# Side-chain preferences of a minibinder against a SnoaL-like protein

The target is a bacterial SnoaL-like domain-containing protein. Its binding site combines an alanine-rich helix, several strands bearing both hydrophobic and polar side chains, and a loop with two adjacent prolines.

Target sequence: MSLNAFDRLALADLVHLYASAVDDRRFDDVVELFTETAELRLPDPPRSLEPVHRHHGRDGVRAAMAALAAVNRTEHAIVGEVYAARDDDSDYALGRITCIAHHWSVSGEQITDLVWHLRYDDEYLRTRAGWRIHGRALTINAIETRSVRRLRGRP

The binder has 67 residues, arranged as two helices and a short tail.

Starting sequence: GLSGKEKEEELLKKAKEAKETMDKYDKAAKKIVEAAEKAGVDVEKVKSKLQKPRYKLVEALIAPLLV

In silico complex, binder last:
Amino acid sequence: MSLNAFDRLALADLVHLYASAVDDRRFDDVVELFTETAELRLPDPPRSLEPVHRHHGRDGVRAAMAALAAVNRTEHAIVGEVYAARDDDSDYALGRITCIAHHWSVSGEQITDLVWHLRYDDEYLRTRAGWRIHGRALTINAIETRSVRRLRGRP
Amino acid sequence: GLSGKEKEEELLKKAKEAKETMDKYDKAAKKIVEAAEKAGVDVEKVKSKLQKPRYKLVEALIAPLLV
Repeated sequence: MSLNAFDRLALADLVHLYASAVDDRRFDDVVELFTETAELRLPDPPRSLEPVHRHHGRDGVRAAMAALAAVNRTEHAIVGEVYAARDDDSDYALGRITCIAHHWSVSGEQITDLVWHLRYDDEYLRTRAGWRIHGRALTINAIETRSVRRLRGRP
Repeated sequence: GLSGKEKEEELLKKAKEAKETMDKYDKAAKKIVEAAEKAGVDVEKVKSKLQKPRYKLVEALIAPLLV
């Protein structure tokens, strides 16, 4: 009926592993966190802050990551996590995740931080290999843009 | 449609084009600041006026590409 402590910890691991792997550009690790038929739905700012673009399957997730080439460094700060099981399906869970995502770009001497205050609406499935992300819909609540004085380079 | 590999290549191309456009803007902005310095006008006011359009360009070009 409700999520037990081990399941909650496993779901939190998925959420934090996604953030860590994306920020490290470990894209093979990112796609492994999803089911084979998962859907990643992304916004289209400035036109839409709602999740209007569908990326289907692990191939779709992988393809979406390629766009990070546009920025020098990211930091996905997970600042809120709420998980719930469905009452009648112990192999299906939902998550509401609050994230503050920083996207730093360098152009000459200019360093810009494009900040998304965002929410993930997640669906998770328990597979034979453990819990996996089956759906992730990203909604932007607010966008900030600001100058940055110093950015640590990537190795 | 496009295959997963072809979608990846298209997004990479868009990412590269966005960076190139930002670089062109910043190069032009630097020349404007240098001309302002030579002309003895308020350089900080010129820099300030160039910043808001830059943020709009970043938002239009880069934000759609992010995850």

All structures and outcomes described here are computed predictions, and none rests on a binding measurement. Each candidate carries script-chosen substitutions in the binder and is compared with the baseline, the best design up to that point.

In the starting model, the binder's first helix lies along target Ala63 to Ala70. Its second helix crosses the strands near target Thr112 and Thr145 and ends beside target Pro45, while its tail reaches target His103, Leu114 and Trp116.

## The end of the second helix and the tail

The first candidate, p.Ala63Ile, replaces a binder alanine that rests against target Pro45. The predicted call is worse. The model cannot place this binder with confidence, so its new contacts are unknown, but a branched side chain may be too large for the space beside the proline.

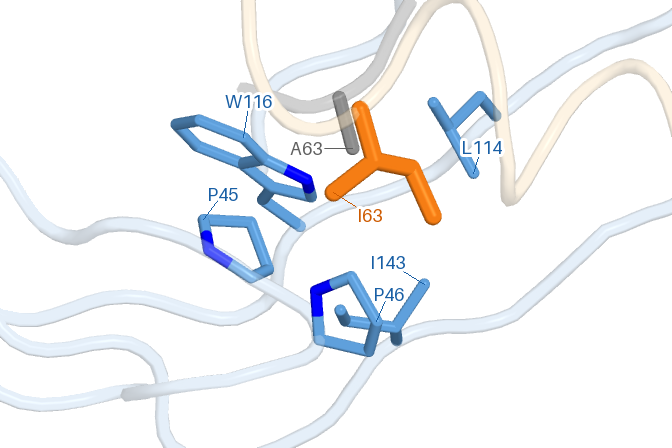
Binder p.Ala63Ile near target Pro45, Leu114 and Trp116, with the old side chain in gray, the new one in orange and target residues in blue. Only one of the repeated predictions is pictured each time, with dashes for its possible hydrogen bonds; the discussion ignores those that don't recur across predictions.

In p.Leu12Lys + p.Arg54His + p.Pro64Arg + p.Leu65Phe, the outgoing leucines touch target Ala66 and Ala67 respectively. The arginine meets target Gln110 and hydrogen-bonds to target Thr112, and the proline grazes target Asp44 and Pro45. Versus the baseline, this candidate is predicted to bind far worse. No reliable arrangement emerges. Histidine may fall short of the arginine's partners, or the larger residues may crowd the helix end, but these effects cannot be separated.

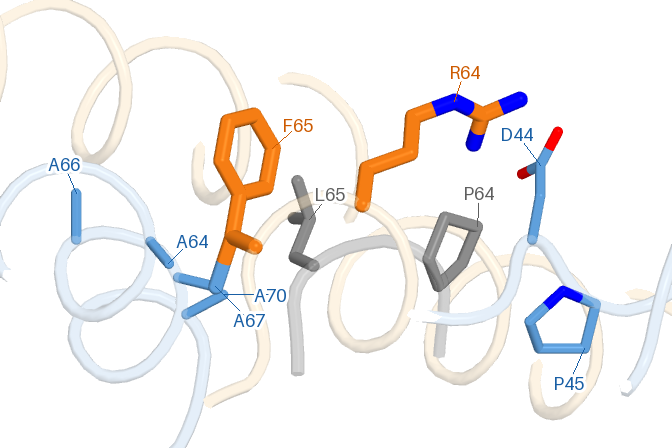
Binder p.Leu65Phe + p.Pro64Arg with target Asp44, Pro45, Ala64 and Ala67.

The substitution p.Ile62Phe alters a residue in marginal contact with target Ala70, Val71, Ser105 and Leu114. Its modelled outcome is a complex of about the same stability. The ring settles against target Ala70 and binder Glu8 gains target Ala66, while packing elsewhere on target Ala69, Val71 and Leu114 is reduced. Gains and losses plausibly cancel, and isoleucine stays.

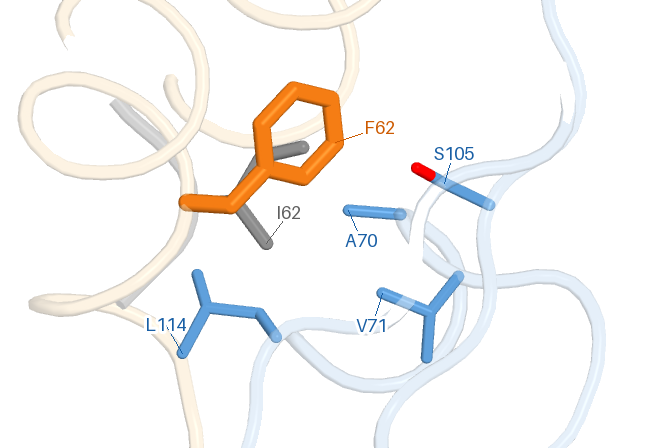
Binder p.Ile62Phe among target Ala70, Val71, Ser105 and Leu114.

The candidate p.Asp23Gln + p.Asp26Lys + p.Glu59Asp + p.Leu66Arg replaces two aspartates that hydrogen-bond to target Ser107, a glutamate that skims the proline loop, and a leucine nestled among target Val71, His103, Leu114 and Trp116. It leaves the design a far weaker predicted binder, with no dependable position on the target. Putting a charge into the leucine's largely hydrophobic pocket is a likely cause, although disrupting the bonds to target Ser107 could also matter.

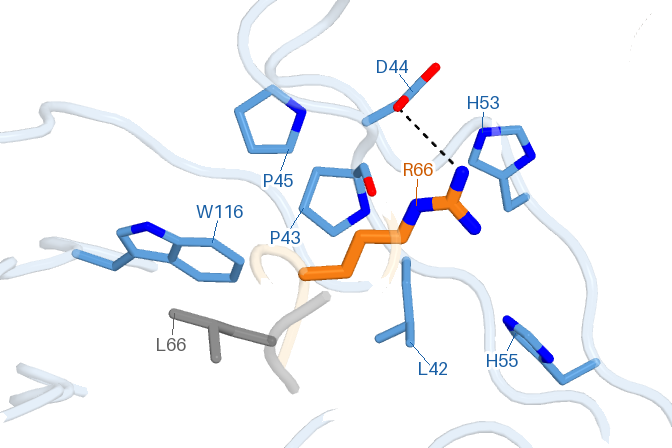
Binder p.Leu66Arg with target Leu42, Asp44, Pro45, His55 and Trp116.

## The target's strands and proline loop

In p.Leu12Lys + p.Tyr55Phe, the original leucine touches target Ala66, while the tyrosine lies on target Thr145 and Arg146 and hydrogen-bonds to target Ser147. The computed call is no real difference, so the starting design remains the baseline. Lysine keeps the alanine contact, and phenylalanine lies against target Thr112, Thr145, Arg146 and Ser147. The tyrosine's hydrogen bonds appear dispensable, perhaps because ring packing compensates.

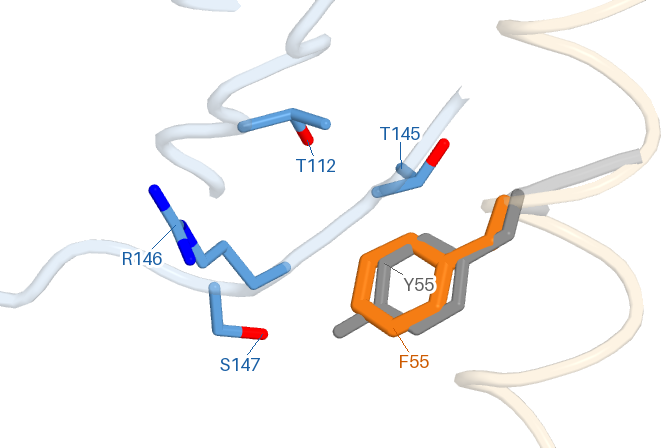
Binder p.Tyr55Phe beside target Thr112, Thr145, Arg146 and Ser147.

The pair p.Tyr55Phe + p.Ala63Gly changes that same tyrosine together with the alanine resting on target Pro45. Versus the baseline, it is predicted to bind far better, and both substitutions are carried forward. The ring contacts target Thr112, Thr145 and Arg146, while glycine only brushes target Pro45, Leu114 and Trp116. Binder Lys7 and Asp26 gain hydrogen bonds to target His55 and Gln110 respectively, and binder Glu8 reaches target Ala66, although binder Val58 loses target Leu114.

Removing a methyl group may let the whole binder settle differently. The phenylalanine brings no gain in the preceding pair, which points toward glycine, but glycine is not tested alone and the two may act together.

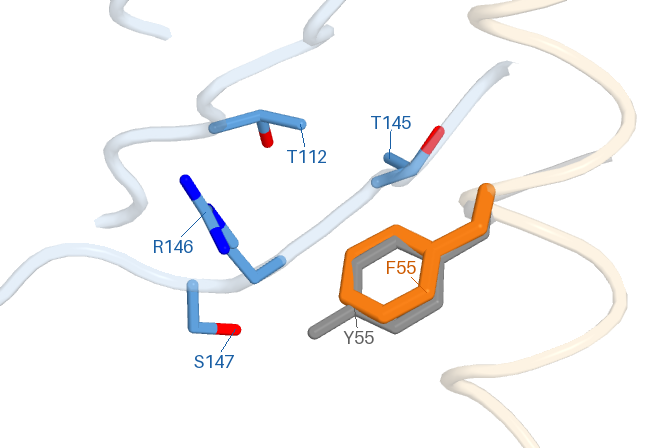
Binder p.Tyr55Phe with target Thr112 and the target segment from Thr145 to Ser147.

Next, p.Glu8Pro + p.Phe55Tyr + p.Ala60Ile + p.Pro64Lys changes a glutamate lying on target Ala63 and Ala66, the ring on the strands, and two residues at the fringe of the proline loop. The predicted outcome is a greatly destabilized complex, whose geometry is too uncertain to interpret. Proline lacks the backbone hydrogen needed for helical hydrogen bonding and may distort the first helix, though it is only one of four possible causes.

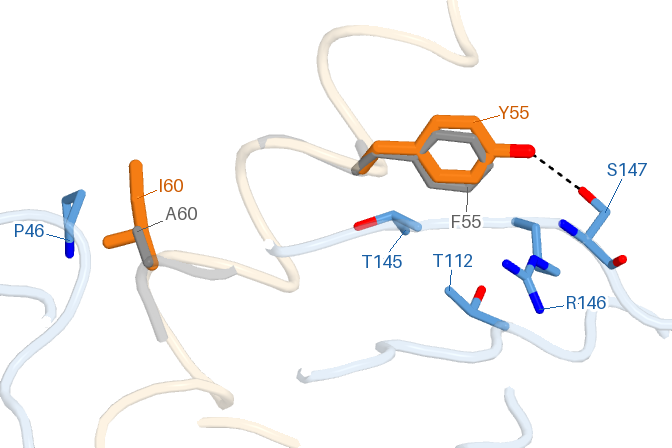
Binder p.Phe55Tyr + p.Ala60Ile with target Pro46, Thr112, Thr145 and Ser147.

With p.Ile62Val + p.Gly63Ile, both outgoing residues make only light contact, the isoleucine near target Ala70 and Val71 and the glycine near target Pro45 and Trp116. The pair leaves the design a far weaker binder in the prediction, and no trustworthy complex forms. The valine's share is unknown, but isoleucine at binder position 63 again accompanies a loss, consistent with a shortage of room.

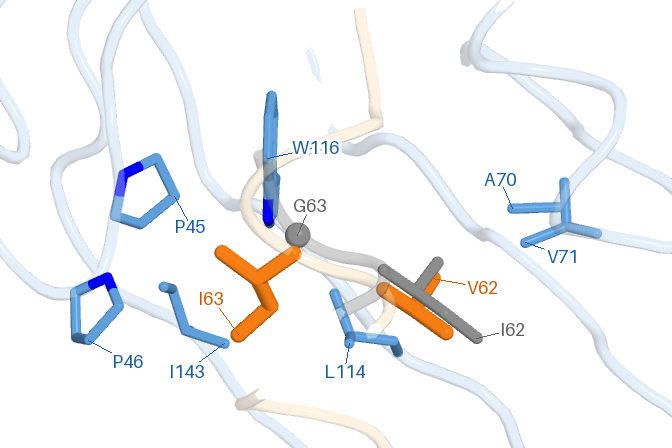
Binder p.Gly63Ile + p.Ile62Val with target Pro45, Ala70, Val71, Leu114 and Trp116.

The substitution p.Ala60Glu lengthens a side chain that scarcely reaches target Pro46. The predicted call is better, and this candidate becomes the baseline. Glutamate now lies against the proline, probably using its methylene groups while the charged tip stays solvated. Hydrogen bonds appear from binder Asp23 to target Ser107, from binder Gln51 to target Ser147, and between the binder's Val67 backbone and target His103, while binder Lys7 loses its bond to target His55. Part of the benefit may therefore come from a small shift in overall seating.

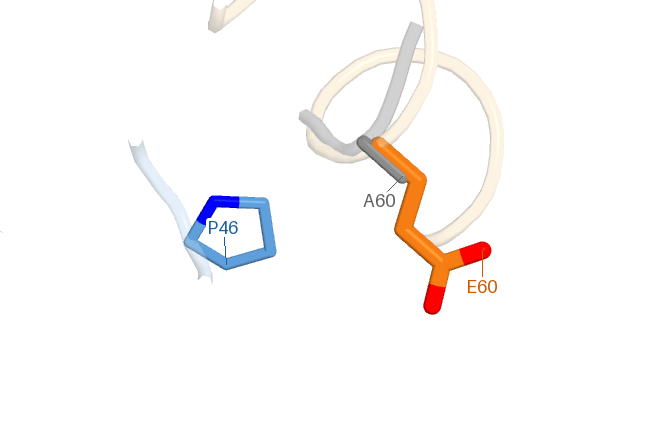
Binder p.Ala60Glu beside target Pro46.

The candidate p.Arg54Ser + p.Glu60Trp + p.Pro64Asp + p.Leu66Asp replaces the arginine bonded to target Thr112, the glutamate on target Pro46, the proline near target Asp44 and the pocket-filling leucine. Versus the baseline, it is expected to bind far worse. The model finds no convincing way to dock it. Burying aspartate in place of leucine would be costly, and another acid could repel target Asp44, but neither explanation is tested separately.

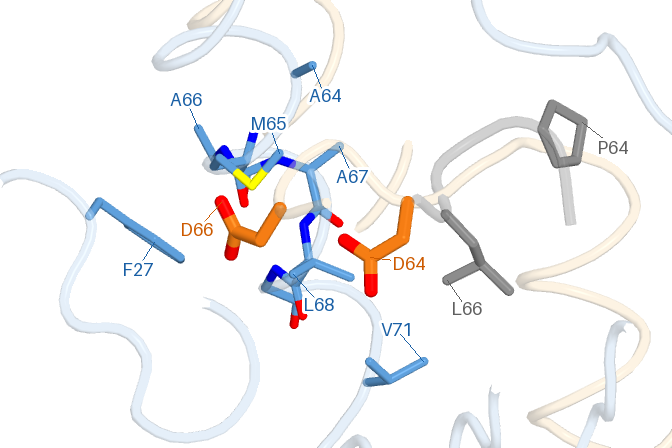
Binder p.Leu66Asp + p.Pro64Asp, laid onto the baseline's pose, with target Phe27, Met65, Leu68 and Val71.

In p.Gly63Trp, the largest side chain replaces the glycine that skirts target Pro45, Leu114 and Trp116. The computed outcome is a strongly destabilized complex without a well-defined binding arrangement. This substitution stands alone, so the loss belongs to binder position 63. The surroundings are hydrophobic, but they seem to offer no cavity for a ring to fill.

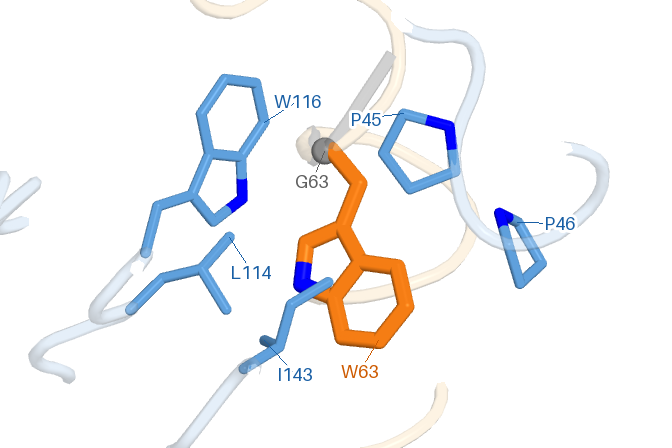
Binder p.Gly63Trp with target Pro45, Pro46, Leu114, Trp116 and Ile143.

## Along the alanine-rich helix

The pair p.Leu11Met + p.Pro64Phe changes a leucine on target Ala63 and the proline at the edge of target Asp44 and Pro45. It leaves the design a far weaker predicted binder. Methionine contacts target Ala67 instead, and phenylalanine engages the loop no more than proline does. Binder Glu8 loses target Ala63, binder Glu59 loses its packing against target Thr145, and the tail's bond to target His103 disappears. Such scattered losses suggest a disturbed fit, which either substitution could cause.

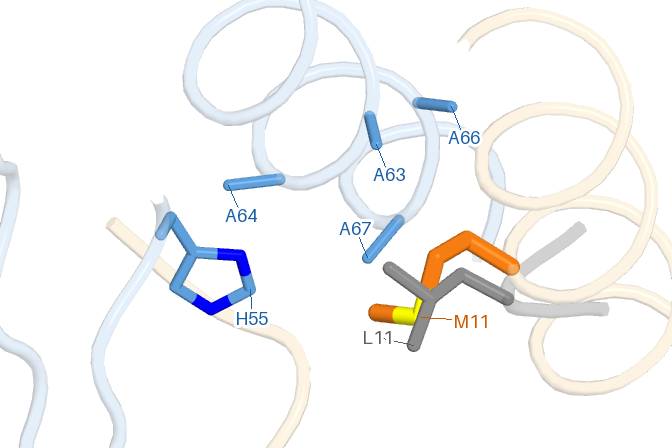
Binder p.Leu11Met near target His55, Ala63 and Ala67.

The substitution p.Lys19Arg preserves the charge of a residue resting on target Ala70. The modelled call is no appreciable difference, and the baseline is retained. Arginine keeps that contact and hydrogen-bonds to target Asn72 and the backbones of target Ala70 and Val106. Binder Ala15 gains target Ala67, but the tail's bond to target His103 is lost. New hydrogen bonds may yield little here because they replace bonds to water, or because the loss at the tail offsets them.

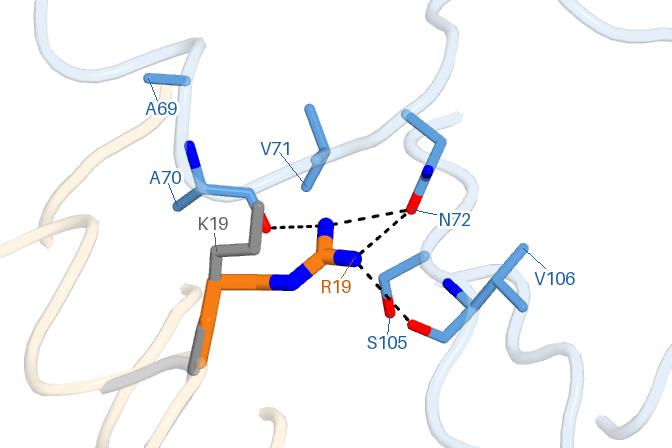
Binder p.Lys19Arg with target Ala70, Asn72 and Val106.

In p.Lys7Glu + p.Lys19Arg + p.Val41Glu + p.Pro53Ile, the lysines touch target Ala63 and Ala70 respectively, whereas the valine and proline have no persistent target partner. Versus the baseline, this candidate is predicted to bind better, and all four substitutions are kept. Binder Glu7 retains the alanine contact and hydrogen-bonds to target His55, while the arginine makes the same bonds as before, now without loss at the tail. Binder Ala15 and Val58 gain target Ala67 and Leu114 respectively.

Since arginine alone makes little difference, the gain appears to need at least one of its companions. The histidine bond is one possibility. Binder Glu41 and Ile53 make no steady contact with the target, but removing a proline could regularize the second helix.

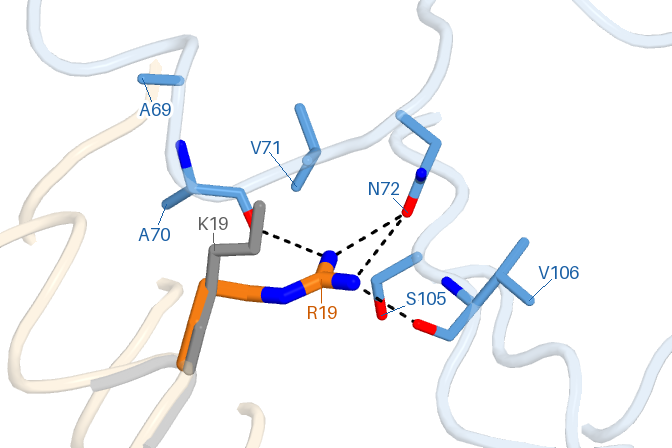
Binder p.Lys19Arg beside target Ala69 to Asn72, Ser105 and Val106.

The pair p.Leu12Lys + p.Lys56Asp replaces a leucine that now only grazes target Ala66 and Ala69, and a lysine with no lasting target contact. The predicted outcome is an essentially unchanged complex, and neither is adopted. Binder Lys12 lies against target Ala66, while binder Asp56 finds no partner. Lysine's hydrocarbon stem can probably stand in for leucine at this rim position.

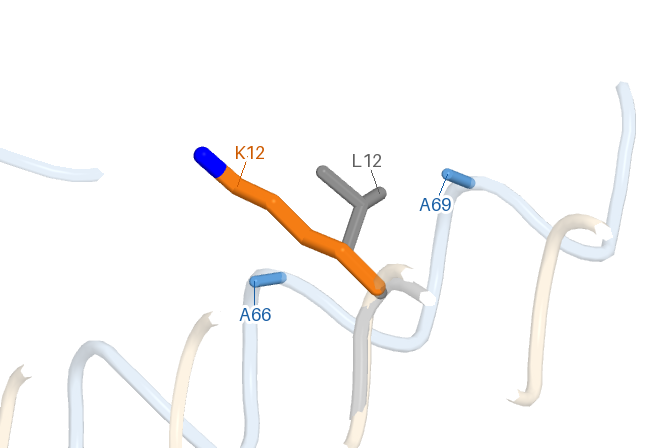
Binder p.Leu12Lys beside target Ala66 and Ala69.

With p.Glu7Tyr + p.Leu65Val, the outgoing glutamate engages target His55 and Ala63, and the leucine rests on target Ala67. The pair leaves the design a far weaker binder by prediction. Yet tyrosine keeps both interactions and adds packing against the histidine, and valine still reaches its alanine, so the local contacts do not explain the result. Elsewhere, binder Ala15 loses target Ala69 and the tail loses its bond to target His103. Valine's lower helix propensity might unsettle the approach to the tail.

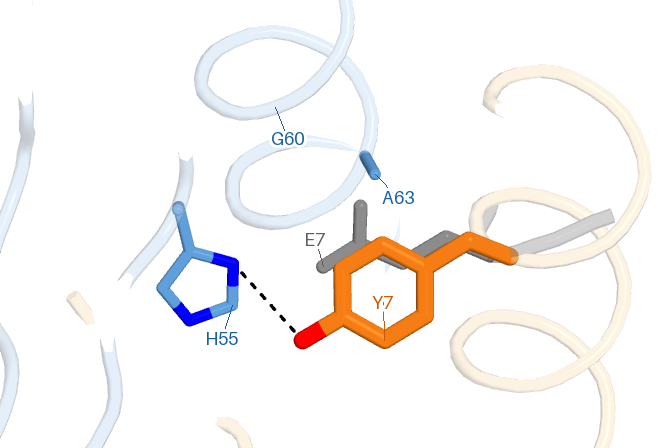
Binder p.Glu7Tyr with target His55, Gly60 and Ala63.

## The body of the second helix

The substitution p.Ser48Ala affects a residue with no consistent target contact. The computed call is no meaningful difference, and serine stays. Alanine likewise makes no steady contact, and any benefit to the helix is apparently too small to register.

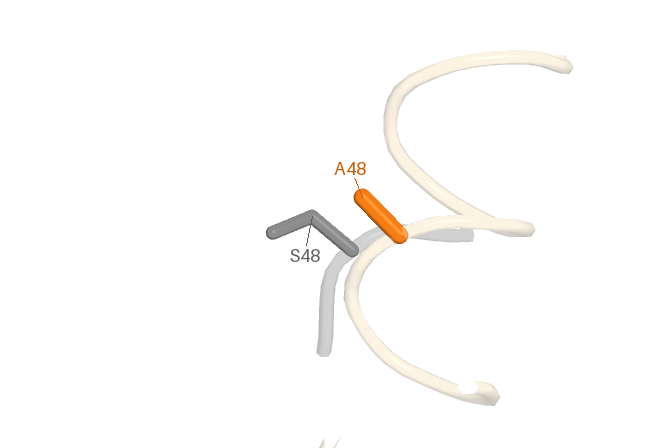
Binder p.Ser48Ala, with no target residue close enough to be drawn.

The charge reversal p.Lys52Glu also involves a side chain without a regular target partner. Versus the baseline, it is predicted to bind about equally well and is not retained. Glutamate gains no contact, and the tail's bond to target His103 disappears, suggesting that losing this bond need not be costly in itself.

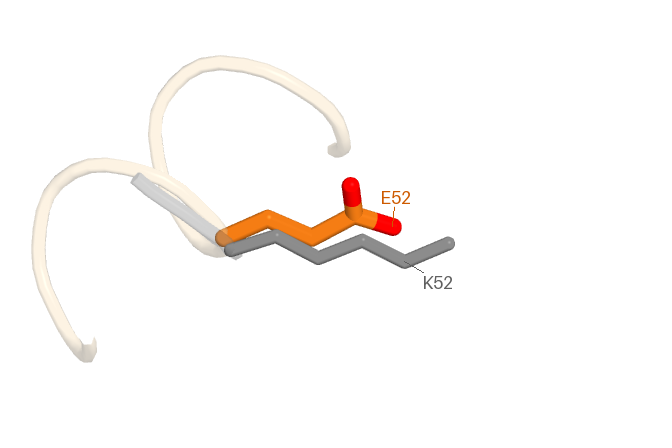
Binder p.Lys52Glu, with no target residue within drawing range.

In p.Phe55Asn + p.Val58Thr, polar residues replace the ring spanning target Thr112, Thr145, Arg146 and Ser147 and the valine on target Thr112 and Leu114. The predicted outcome is a destabilized complex, so the baseline stands. Asparagine reaches only target Thr145, whereas threonine preserves the valine's contacts. Lost ring packing is the more evident explanation, although a hydroxyl beside target Leu114 may also carry a cost.

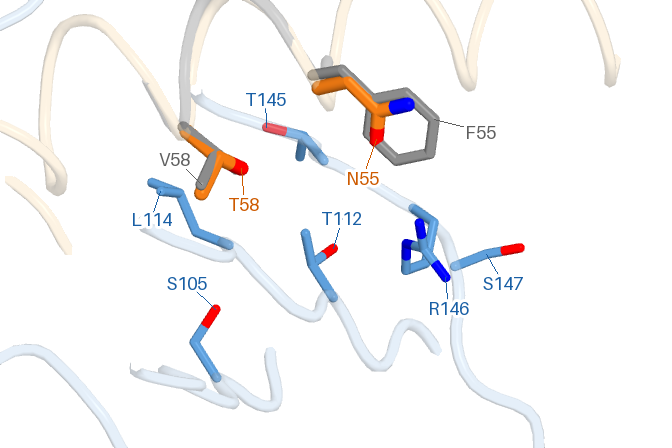
Binder p.Phe55Asn + p.Val58Thr with target Thr112, Leu114, Thr145, Arg146 and Ser147.

## The interface as a whole

The best design overall is the fourteenth candidate, which is predicted to bind far better than the start. It carries p.Lys7Glu + p.Lys19Arg + p.Val41Glu + p.Pro53Ile + p.Tyr55Phe + p.Ala60Glu + p.Ala63Gly, and its interface is modelled with confidence.

Final sequence: GLSGKEEEEELLKKAKEARETMDKYDKAAKKIVEAAEKAGEDVEKVKSKLQKIRFKLVEELIGPLLV

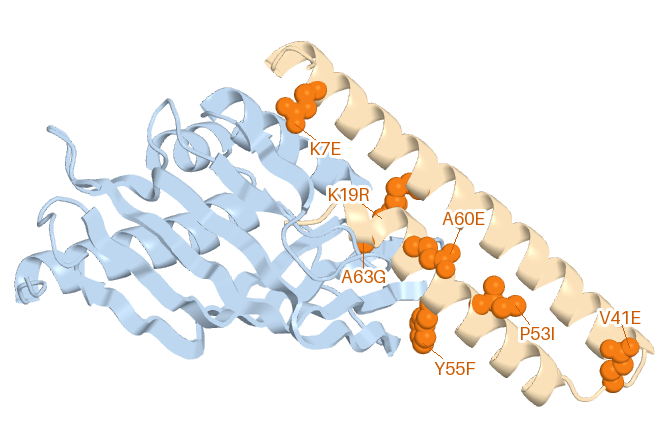
The whole final complex, with the target in pale blue, the binder in pale orange and side chains that differ from the start as orange spheres.

The predictions favor a hydrophobic tail, with binder Leu66 among target Val71, His103, Leu114 and Trp116, and binder Val67 against target Ala64, Met65 and Leu68. Beside the proline loop, they favor glycine at binder position 63 and glutamate at position 60, the only substitution to give a gain on its own. Across the strands, the preferred design presents an aromatic ring at binder position 55 and a compact hydrophobic residue at 58. Around these, binder Asp26, Gln51, Arg54 and Glu59 hydrogen-bond to the target's serines and threonines.

Along the target's alanine-rich helix, binder Glu8, Leu11, Ala15 and Leu65 supply packing. Binder Glu7 and Arg19 add hydrogen bonds at either end, though neither is shown to help alone. Binder positions 12, 48, 52 and 56 tolerate the replacements tried in otherwise neutral candidates, and position 62 accepts phenylalanine.

The clearest feature to avoid is bulk at binder position 63. With less certainty, because the substitutions come in groups, the predictions also disfavor a charge at binder position 66, a small polar residue at 55, replacement of the proline at 64 or the leucine at 65, and a proline within the first helix.